Interviewer: The target is aspartate racemase: MKTIGILGGMSAASTQIYYRHLCLLTRQRLGGLHSPSLLIRSLDFAAIEALQAADAWAEAGRILNAEARALERGGADLLVLATNTMHREAEAMMQGVRLPLVHIADATAEAVVKGGCRRPGLMATGFTMAEGGFYVGRLRGRGLEVVVPEEGDRTETHRIIYEELCKEVVTEESRGKYEAIARRLVERGADCLILGCTEVGMLLDQGNVEVPVFDTTFVHCEAALAMALAGA

The starting nanobody, numbered sequentially along its chain, is: ELQLVESGGGLVQAGGSLTVSCAASGDVRRILIQGWSRQAPGKERELVAEIKSYGVTLYADTVKGRFTISRDNAKNTLYLQMNSLKPEDTAMYYCAANTQPRRELTLHWGQGTQVTVSG

Predicted starting complex, target first:
């Protein structure tokens, strides 16, 4: 079993979900007392968020690169960046690093295609849903016809994430709004739904979405484990 | 709450075929992955096959080409068609399902059905 190097802490809650998912999936695949071989570097999110807020992406990229190199020196065999947002700096992160990166957008695109879908609706932060952004562009480069919410729905999706879900406030009113946004994506031709941050998953899952749901954290963990077990 | 009930196990001669099934009830809409695992006496439980809610399948190398997993969504029933059975396929076969309500991945098991391959 190869060692998965996880660069996380963006957020710590998201990284906890990665750990839990990888442990459960590994035990299901291998049985017995098997658990994943992991190196986890969990950053202080306050420092990274400050760089995001200051639009200091080059400095964020340099920090990620330094940490990726440290994980490589530490014995990681592959890398996972445990956040959608920071994949904006994936190229900078991987400068001079020989390890493969399991890119979250690539893993998601592969799962969508293997599932027979072509037109994913995307619900995530406004940054991730941006039409000209790194995430939508990467999915489209993989041949997917990504459908993002219209402007009002994008604004409301983003607002609920930051004003409510990041503070662990979960209401049925906001669940109803997210269900309506998801339905409007389907009406505009989406044949599946990508949950592009862990907060959206607090309100939506396959139980209340009528098309196939692809949770980016879940598919990312599956792809990382598949690579870790390949050639084993 | 999700419940899984296996059936269809039995005694079969080497080279024969058998189908086992798993009926799911309760919170079936939240199933993300379903699958079959098996446990022979004195051995660890091992994955045999799984199917994602959107139809993608995965098989253990030991059963590829011989076993087929499928699902009847109208009946919420998972099947494992086992062909070209060998004595080493003898095991208790367990149905499993993963659900992820509200981001929390949870694993559910049935009670198992015995498959015995003689000769």
């Amino acid at each position: 079993m190869k060692t998965i190097g996880i660069l996380g802490g963006m957020s710590a809650a998201s990284t906890q979900i990665y750990y839990r998912h990888l442990c459960l999936l590994t035990r299901q695949r291998l049985g017995g007392l098997h658990s994943p071989s992991l190196l986890i570097r969990s950053l202080d999110f306050a420092a990274i968020e400050a760089l995001q807020a200051a639009d200091a992406w080059a400095e964020a990229g340099r920090i990620l690169n330094a940490e990726a190199r440290a994980l490589e020196r530490g014995g990681a065999d592959l890398l996972v960046l445990a956040t959608n947002t920071m994949h904006r700096e994936a190229e900078a992160m991987m400068q001079g690093v020989r390890l493969p990166l399991v890119h979250i957008a690539d893993a998601t695109a592969e799962a969508v295609v293997k599932g027979g879908c072509r037109r994913p609706g995307l619900m995530a932060t406004g940054f991730t849903m941006a039409e000209g952004g790194f995430y939508v562009g990467r999915l489209r480069g993989r041949g997917l016809e990504v459908v993002v919410p219209e402007e009002g729905d994008r604004t409301e999706t983003h607002r609920i994430i930051y004003e409510e879900l990041c503070k662990e406030v979960v209401t049925e009113e906001s669940r109803g709004k997210y269900e309506a946004i998801a339905r409007r994506l389907v009406e505009r031709g989406a044949d599946c739904l990508i949950l592009g941050c862990t907060e959206v998953g607090m309100l939506l899952d396959q139980g209340n979405v009528e098309v196939p749901v692809f949770d980016t954290t879940f598919v990312h963990c599956e792809a990382a484990l598949a690579m870790a077990l390949a050639g084993a | 709450e999700l419940q899984l009930v296996e059936s269809g196990g039995g005694l079969v001669q080497a080279g024969g075929s058998l189908t086992v099934s798993c009926a799911a009830s309760g919170d079936v809409r939240r199933i993300l992955i379903q699958g079959w695992s098996r446990q022979a006496p004195g051995k660890e439980r091992e994955l045999v096959a799984e199917i994602k809610s959107y139809g993608v399948t995965l098989y253990a190398d030991t059963v590829k080409g011989r076993f087929t997993i499928s699902r009847d969504n109208a009946k919420n029933t998972l099947y494992l068609q086992m062909n070209s059975l060998k004595p080493e396929d003898t095991a208790m076969y367990y149905c499993a399902a993963n659900t992820q309500p509200r981001r929390e991945l949870t694993l559910h098991w049935g009670q198992g059905t015995q498959v015995t391959v003689s000769g």

Designer: Every structure and effect here comes from comparing computed predictions, and none is measured.

Interviewer: Would Leu32Gln in the binder help or hurt the interaction?

Designer: Help, by prediction, so it is kept. Both side chains rest on target Phe218 from CDR1. Elsewhere, binder Arg103 gains a hydrogen bond to the backbone of target Thr198, and binder Glu50 no longer sits near the like charge of target Glu222, so the benefit may be indirect.

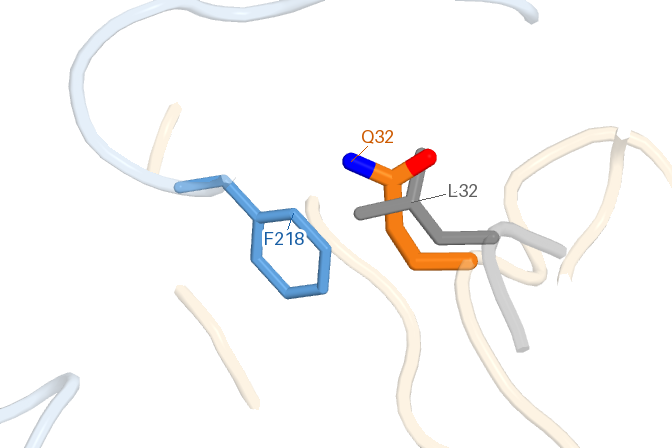
Leu32Gln beside target Phe218, with the old side chain gray, the new one orange and target residues blue. Each close-up shows one of several predicted models, with close polar atoms joined by dashes; the text goes by what most predictions agree on, which may be fewer bonds.

Interviewer: Up, down or flat: how do binder mutations Arg29Lys and Arg102Asn together affect binding?

Designer: Up, in the model, and both carry forward. Lys29 loses arginine's hydrogen bond to the backbone of target Gly207 and only grazes that loop. Asn102, in CDR3, keeps a backbone hydrogen bond to target Asp205. These contacts don't explain the gain, and neither mutation can take sole credit.

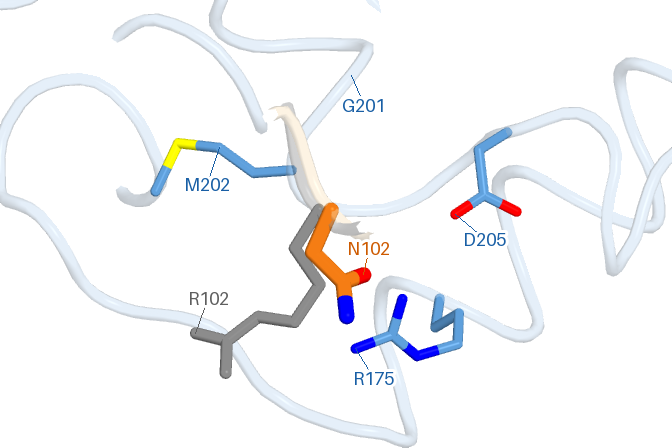
Arg102Asn near target Arg175, Gly201, Met202 and Asp205.

Interviewer: Tell me if Gln100Leu compromises binding.

Designer: It doesn't; it is predicted to strengthen it, and it stays. This CDR3 position gives up hydrogen bonds to target His21 and Asp215, and leucine lies against Asp215 and Phe218. Perhaps those bonds don't repay the cost of stripping water from a polar group. Hydrogen bonds also appear from binder Glu44 to target His34 and from binder Asn102 to target Gly201's backbone.

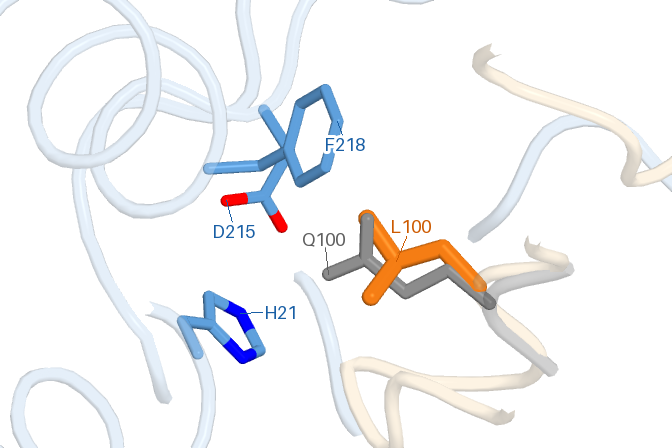
Gln100Leu with target His21, Asp215 and Phe218.

Interviewer: Could Asn98Leu weaken the interaction?

Designer: Unlikely; it should stay similar. Leucine still touches target Gln28 from CDR3 but cannot hydrogen-bond as asparagine does, which suggests that bond is dispensable. Asn98 remains.

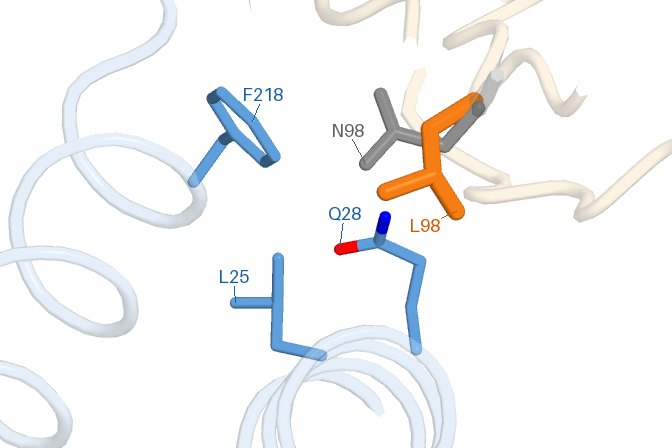
Asn98Leu near target Leu25, Gln28 and Phe218.

Interviewer: Would Lys52Ser help or hurt?

Designer: Hurt, the prediction says. In CDR2, Lys52 lies against target Glu222 and forms a salt bridge with it. Serine makes no lasting contact, probably because it is short and uncharged, so lysine stays.

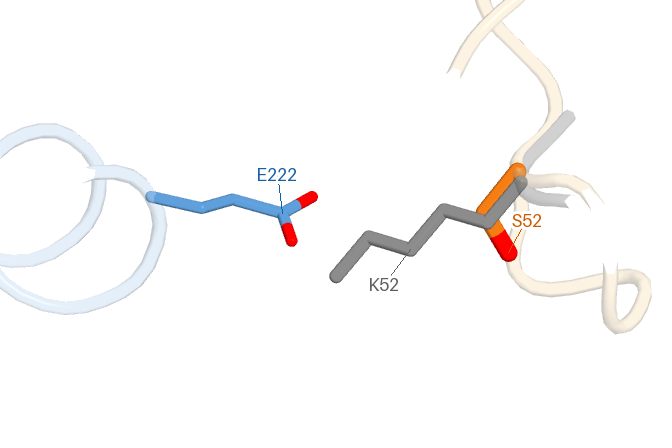
Lys52Ser beside target Glu222.

Interviewer: Up, down or flat for Arg103Phe?

Designer: Predicted binding goes down, so arginine is retained. Both residues reach from CDR3 to target Ile17 and Met202. Phenylalanine gains a backbone hydrogen bond to target Arg20 but loses the bond to Thr198's backbone. A rigid ring may suit this site less than a long, flexible chain with a polar tip.

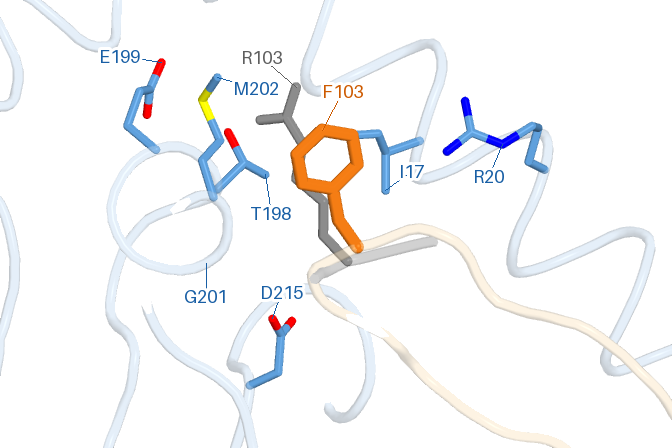
Arg103Phe among target Ile17, Arg20, Thr198 and Met202.

Interviewer: Tell me if Ile33Thr with Gln34Met compromises binding.

Designer: No, binding is expected to hold about level, and neither is adopted. In CDR1, Ile33 touches target Phe218 and Glu222, and its backbone hydrogen-bonds to target Gln28; threonine merely brushes Glu222. Binder position 34 has no stable contact either way. The thinner contact has no evident cost in this pair.

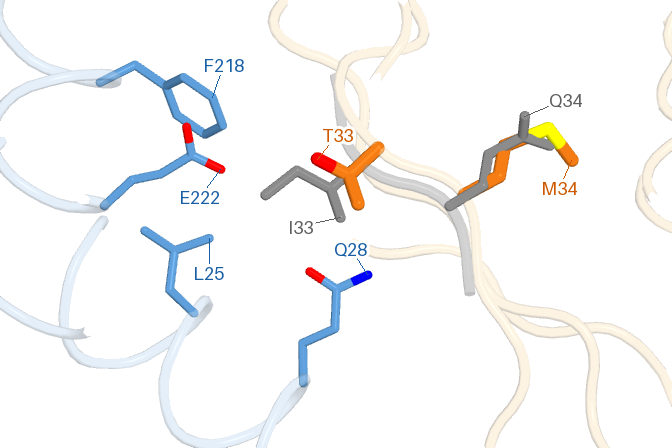
Ile33Thr and Gln34Met near target Leu25, Gln28, Phe218 and Glu222.

Interviewer: Could Arg30Ser with Lys52His weaken the interaction?

Designer: Yes, it is predicted to weaken it greatly, and both are dropped. In CDR1, Ser30 loses arginine's salt bridge to target Asp205 and its contact with Gly207. His52 still meets target Glu222, with a hydrogen bond replacing the salt bridge. Two charge pairs go at once, so this step cannot divide the blame.

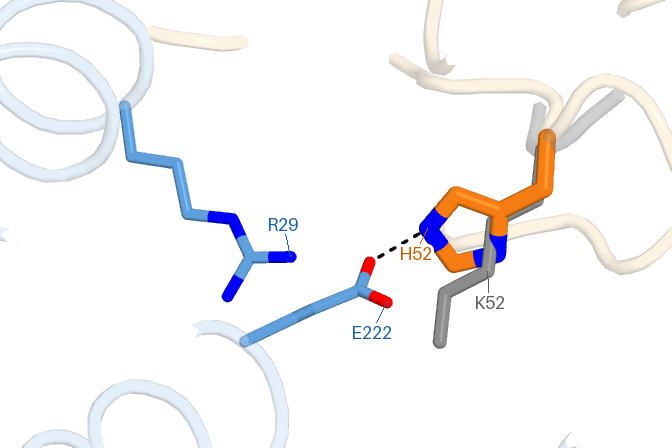
Lys52His with target Arg29 and Glu222.

Interviewer: Would Arg30Phe with Glu50Asn help or hurt?

Designer: Neither, really, in the model, so the best design so far stands. Phe30 loses the salt bridge but lies along target Asp205, Gln206 and Gly207. In CDR2, Asn50 gives up a salt bridge with target Arg29 and just skims Gln28. The ring's packing may compensate, though the two effects aren't separated.

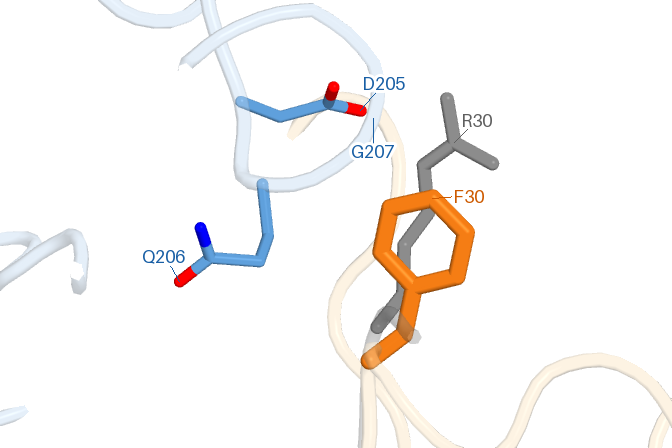
Arg30Phe beside target Asp205, Gln206 and Gly207.

Interviewer: Up, down or flat: what does Ile33Trp do?

Designer: Down, by prediction, so Ile33 stays. Tryptophan leans on target Gln28 but loses the backbone hydrogen bond to it, along with the contacts to Phe218 and Glu222. The large ring probably cannot fit where isoleucine sits between these helices.

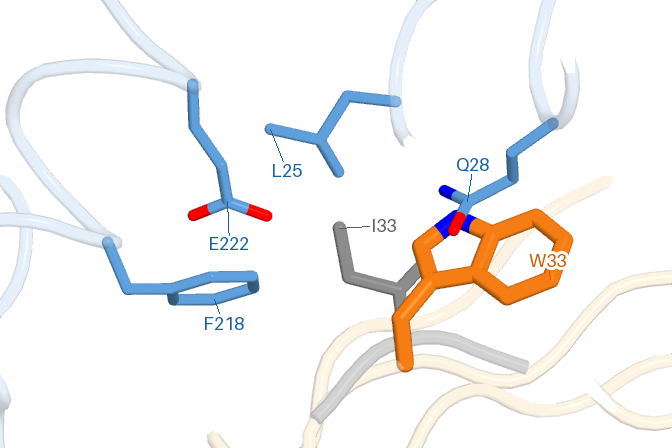
Ile33Trp with target Leu25, Gln28, Phe218 and Glu222.

Interviewer: Tell me if Leu100Tyr compromises binding.

Designer: Yes, modelled binding is compromised, and leucine remains. Tyrosine keeps the contacts with target Asp215 and Phe218 and adds hydrogen bonds to His21 and Asp215. Glutamine bonds to the same pair and also trails leucine, so this site seems to prefer a moderately sized nonpolar side chain.

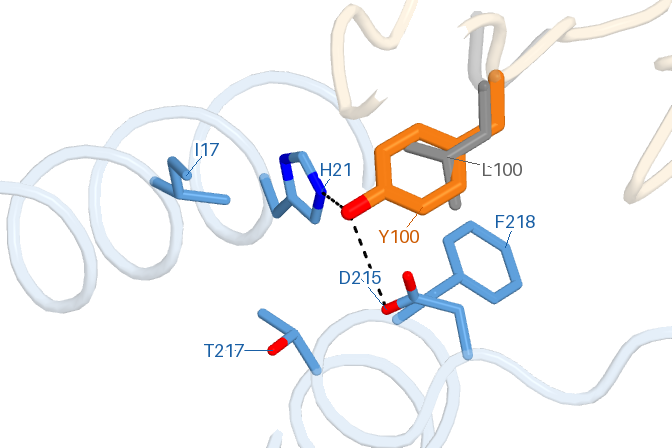
Leu100Tyr among target His21, Asp215 and Phe218.

Interviewer: Could Arg30Ser alone weaken the interaction?

Designer: Yes, a large loss is predicted, so Arg30 stays. Serine gives up both the salt bridge to target Asp205 and the packing against that loop, and the loss is severe even with binder Lys52 intact. Since phenylalanine is tolerated here alongside Glu50Asn, reaching the loop may matter as much as charge.

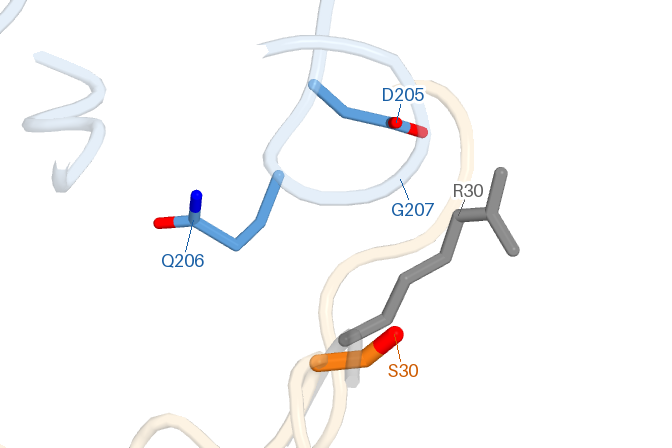
Arg30Ser beside target Asp205, Gln206 and Gly207.

Interviewer: Would Arg103Lys help or hurt?

Designer: Hurt, according to the model, and it is set aside. Lysine keeps the charge and the contacts with target Ile17 and Met202 but, like phenylalanine, lacks the bond to Thr198's backbone. Arginine's broad, flat tip apparently offers something that charge or bulk alone does not.

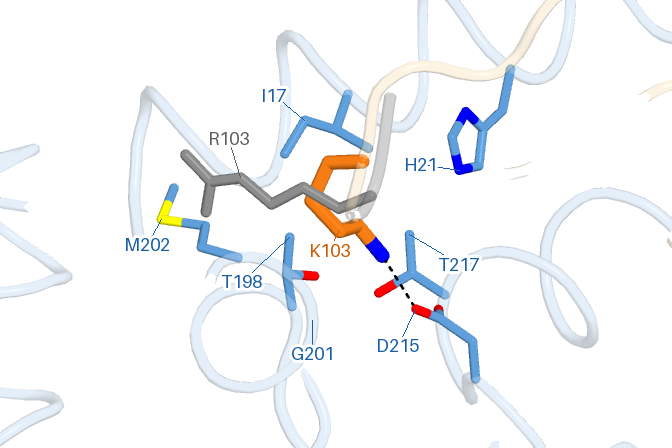
Arg103Lys among target Ile17, Thr198, Gly201 and Met202.

Interviewer: Up, down or flat for Tyr54Leu?

Designer: Flat, as computed, so tyrosine stays. From CDR2 it covers target Ala111, Lys114, Gly115 and Phe214. Leucine keeps the last two and adds Pro212, which suggests this patch accepts either hydrophobic shape.

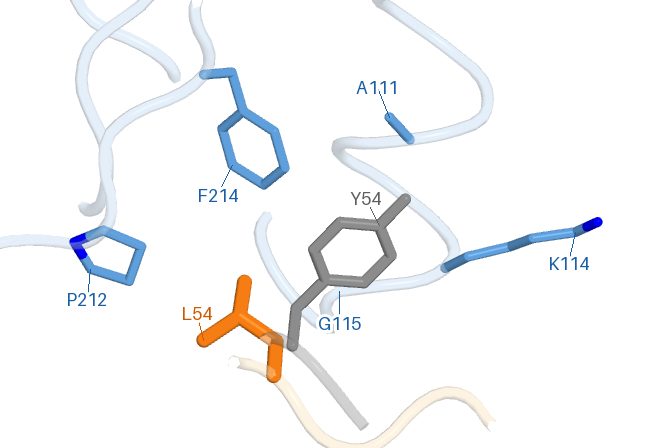
Tyr54Leu near target Ala111, Lys114, Gly115, Pro212 and Phe214.

Interviewer: Tell me if Ile33Thr by itself compromises binding.

Designer: No, predicted binding is about the same, and the best design so far is unchanged. Threonine only grazes target Phe218 and Glu222, and the backbone bond to Gln28 goes. Given the tryptophan result, this position seems to tolerate shrinking better than growing.

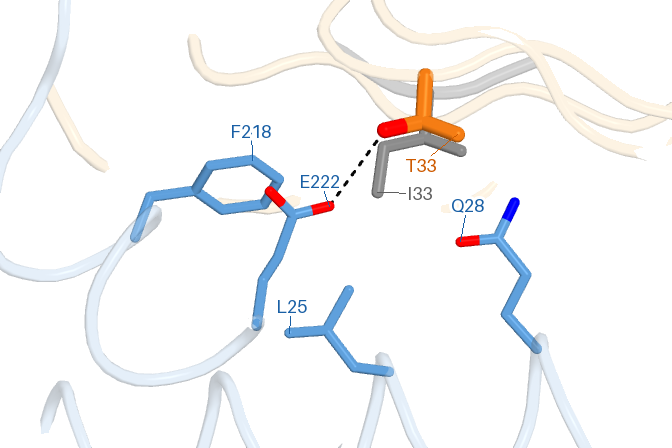
Ile33Thr with target Leu25, Gln28, Phe218 and Glu222.

Interviewer: Could Pro101Arg weaken the interaction?

Designer: Unlikely; it is expected to strengthen it, and it is kept. Either residue hardly reaches target Asp205, so direct contact doesn't explain the gain. Binder Arg103 now settles against target Thr198 and Gly201, and binder Leu107 trades target Arg27 for Leu24, while the hydrogen bonds to the Thr198 and Gly201 backbones disappear. Removing proline may let CDR3 seat differently, with packing outweighing those bonds.

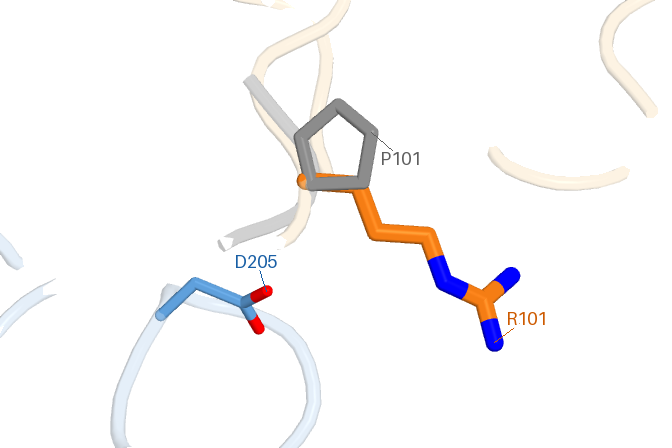
Pro101Arg beside target Asp205.

Interviewer: Which design comes out best overall?

Designer: The one carrying Arg29Lys, Leu32Gln, Gln100Leu, Pro101Arg and Arg102Asn, predicted to bind far better than the start: ELQLVESGGGLVQAGGSLTVSCAASGDVKRIQIQGWSRQAPGKERELVAEIKSYGVTLYADTVKGRFTISRDNAKNTLYLQMNSLKPEDTAMYYCAANTLRNRELTLHWGQGTQVTVSG

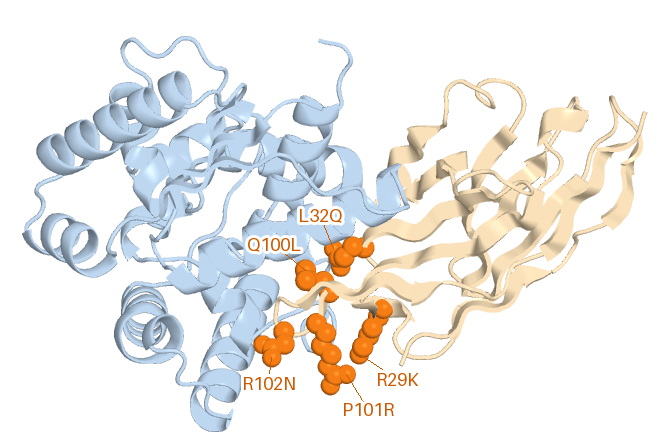
The final complex, with the target pale blue, the binder pale orange and side chains that differ from the start as orange spheres.

Interviewer: What does this target want from a binder?

Designer: The predictions favor long side chains reaching its acidic residues: binder Arg30 at target Asp205, and binder Lys52 at target Glu222. They favor arginine at binder position 103, against target Ile17 and Met202, and leucine at 100, against target Asp215 and Phe218. Binder Gln32, Ile33 and Leu105 also gather around Phe218, and binder Leu105 and Leu107 cover target Leu24, though those two leucines are never varied. Glutamine is preferred to leucine at 32 and arginine to proline at 101, possibly for indirect reasons.

Binder positions 54 and 98 accept leucine, and 33 accepts threonine. The predictions advise against serine at 30 above all, and also against serine at 52, tryptophan at 33, glutamine or tyrosine at 100, and lysine or phenylalanine at 103.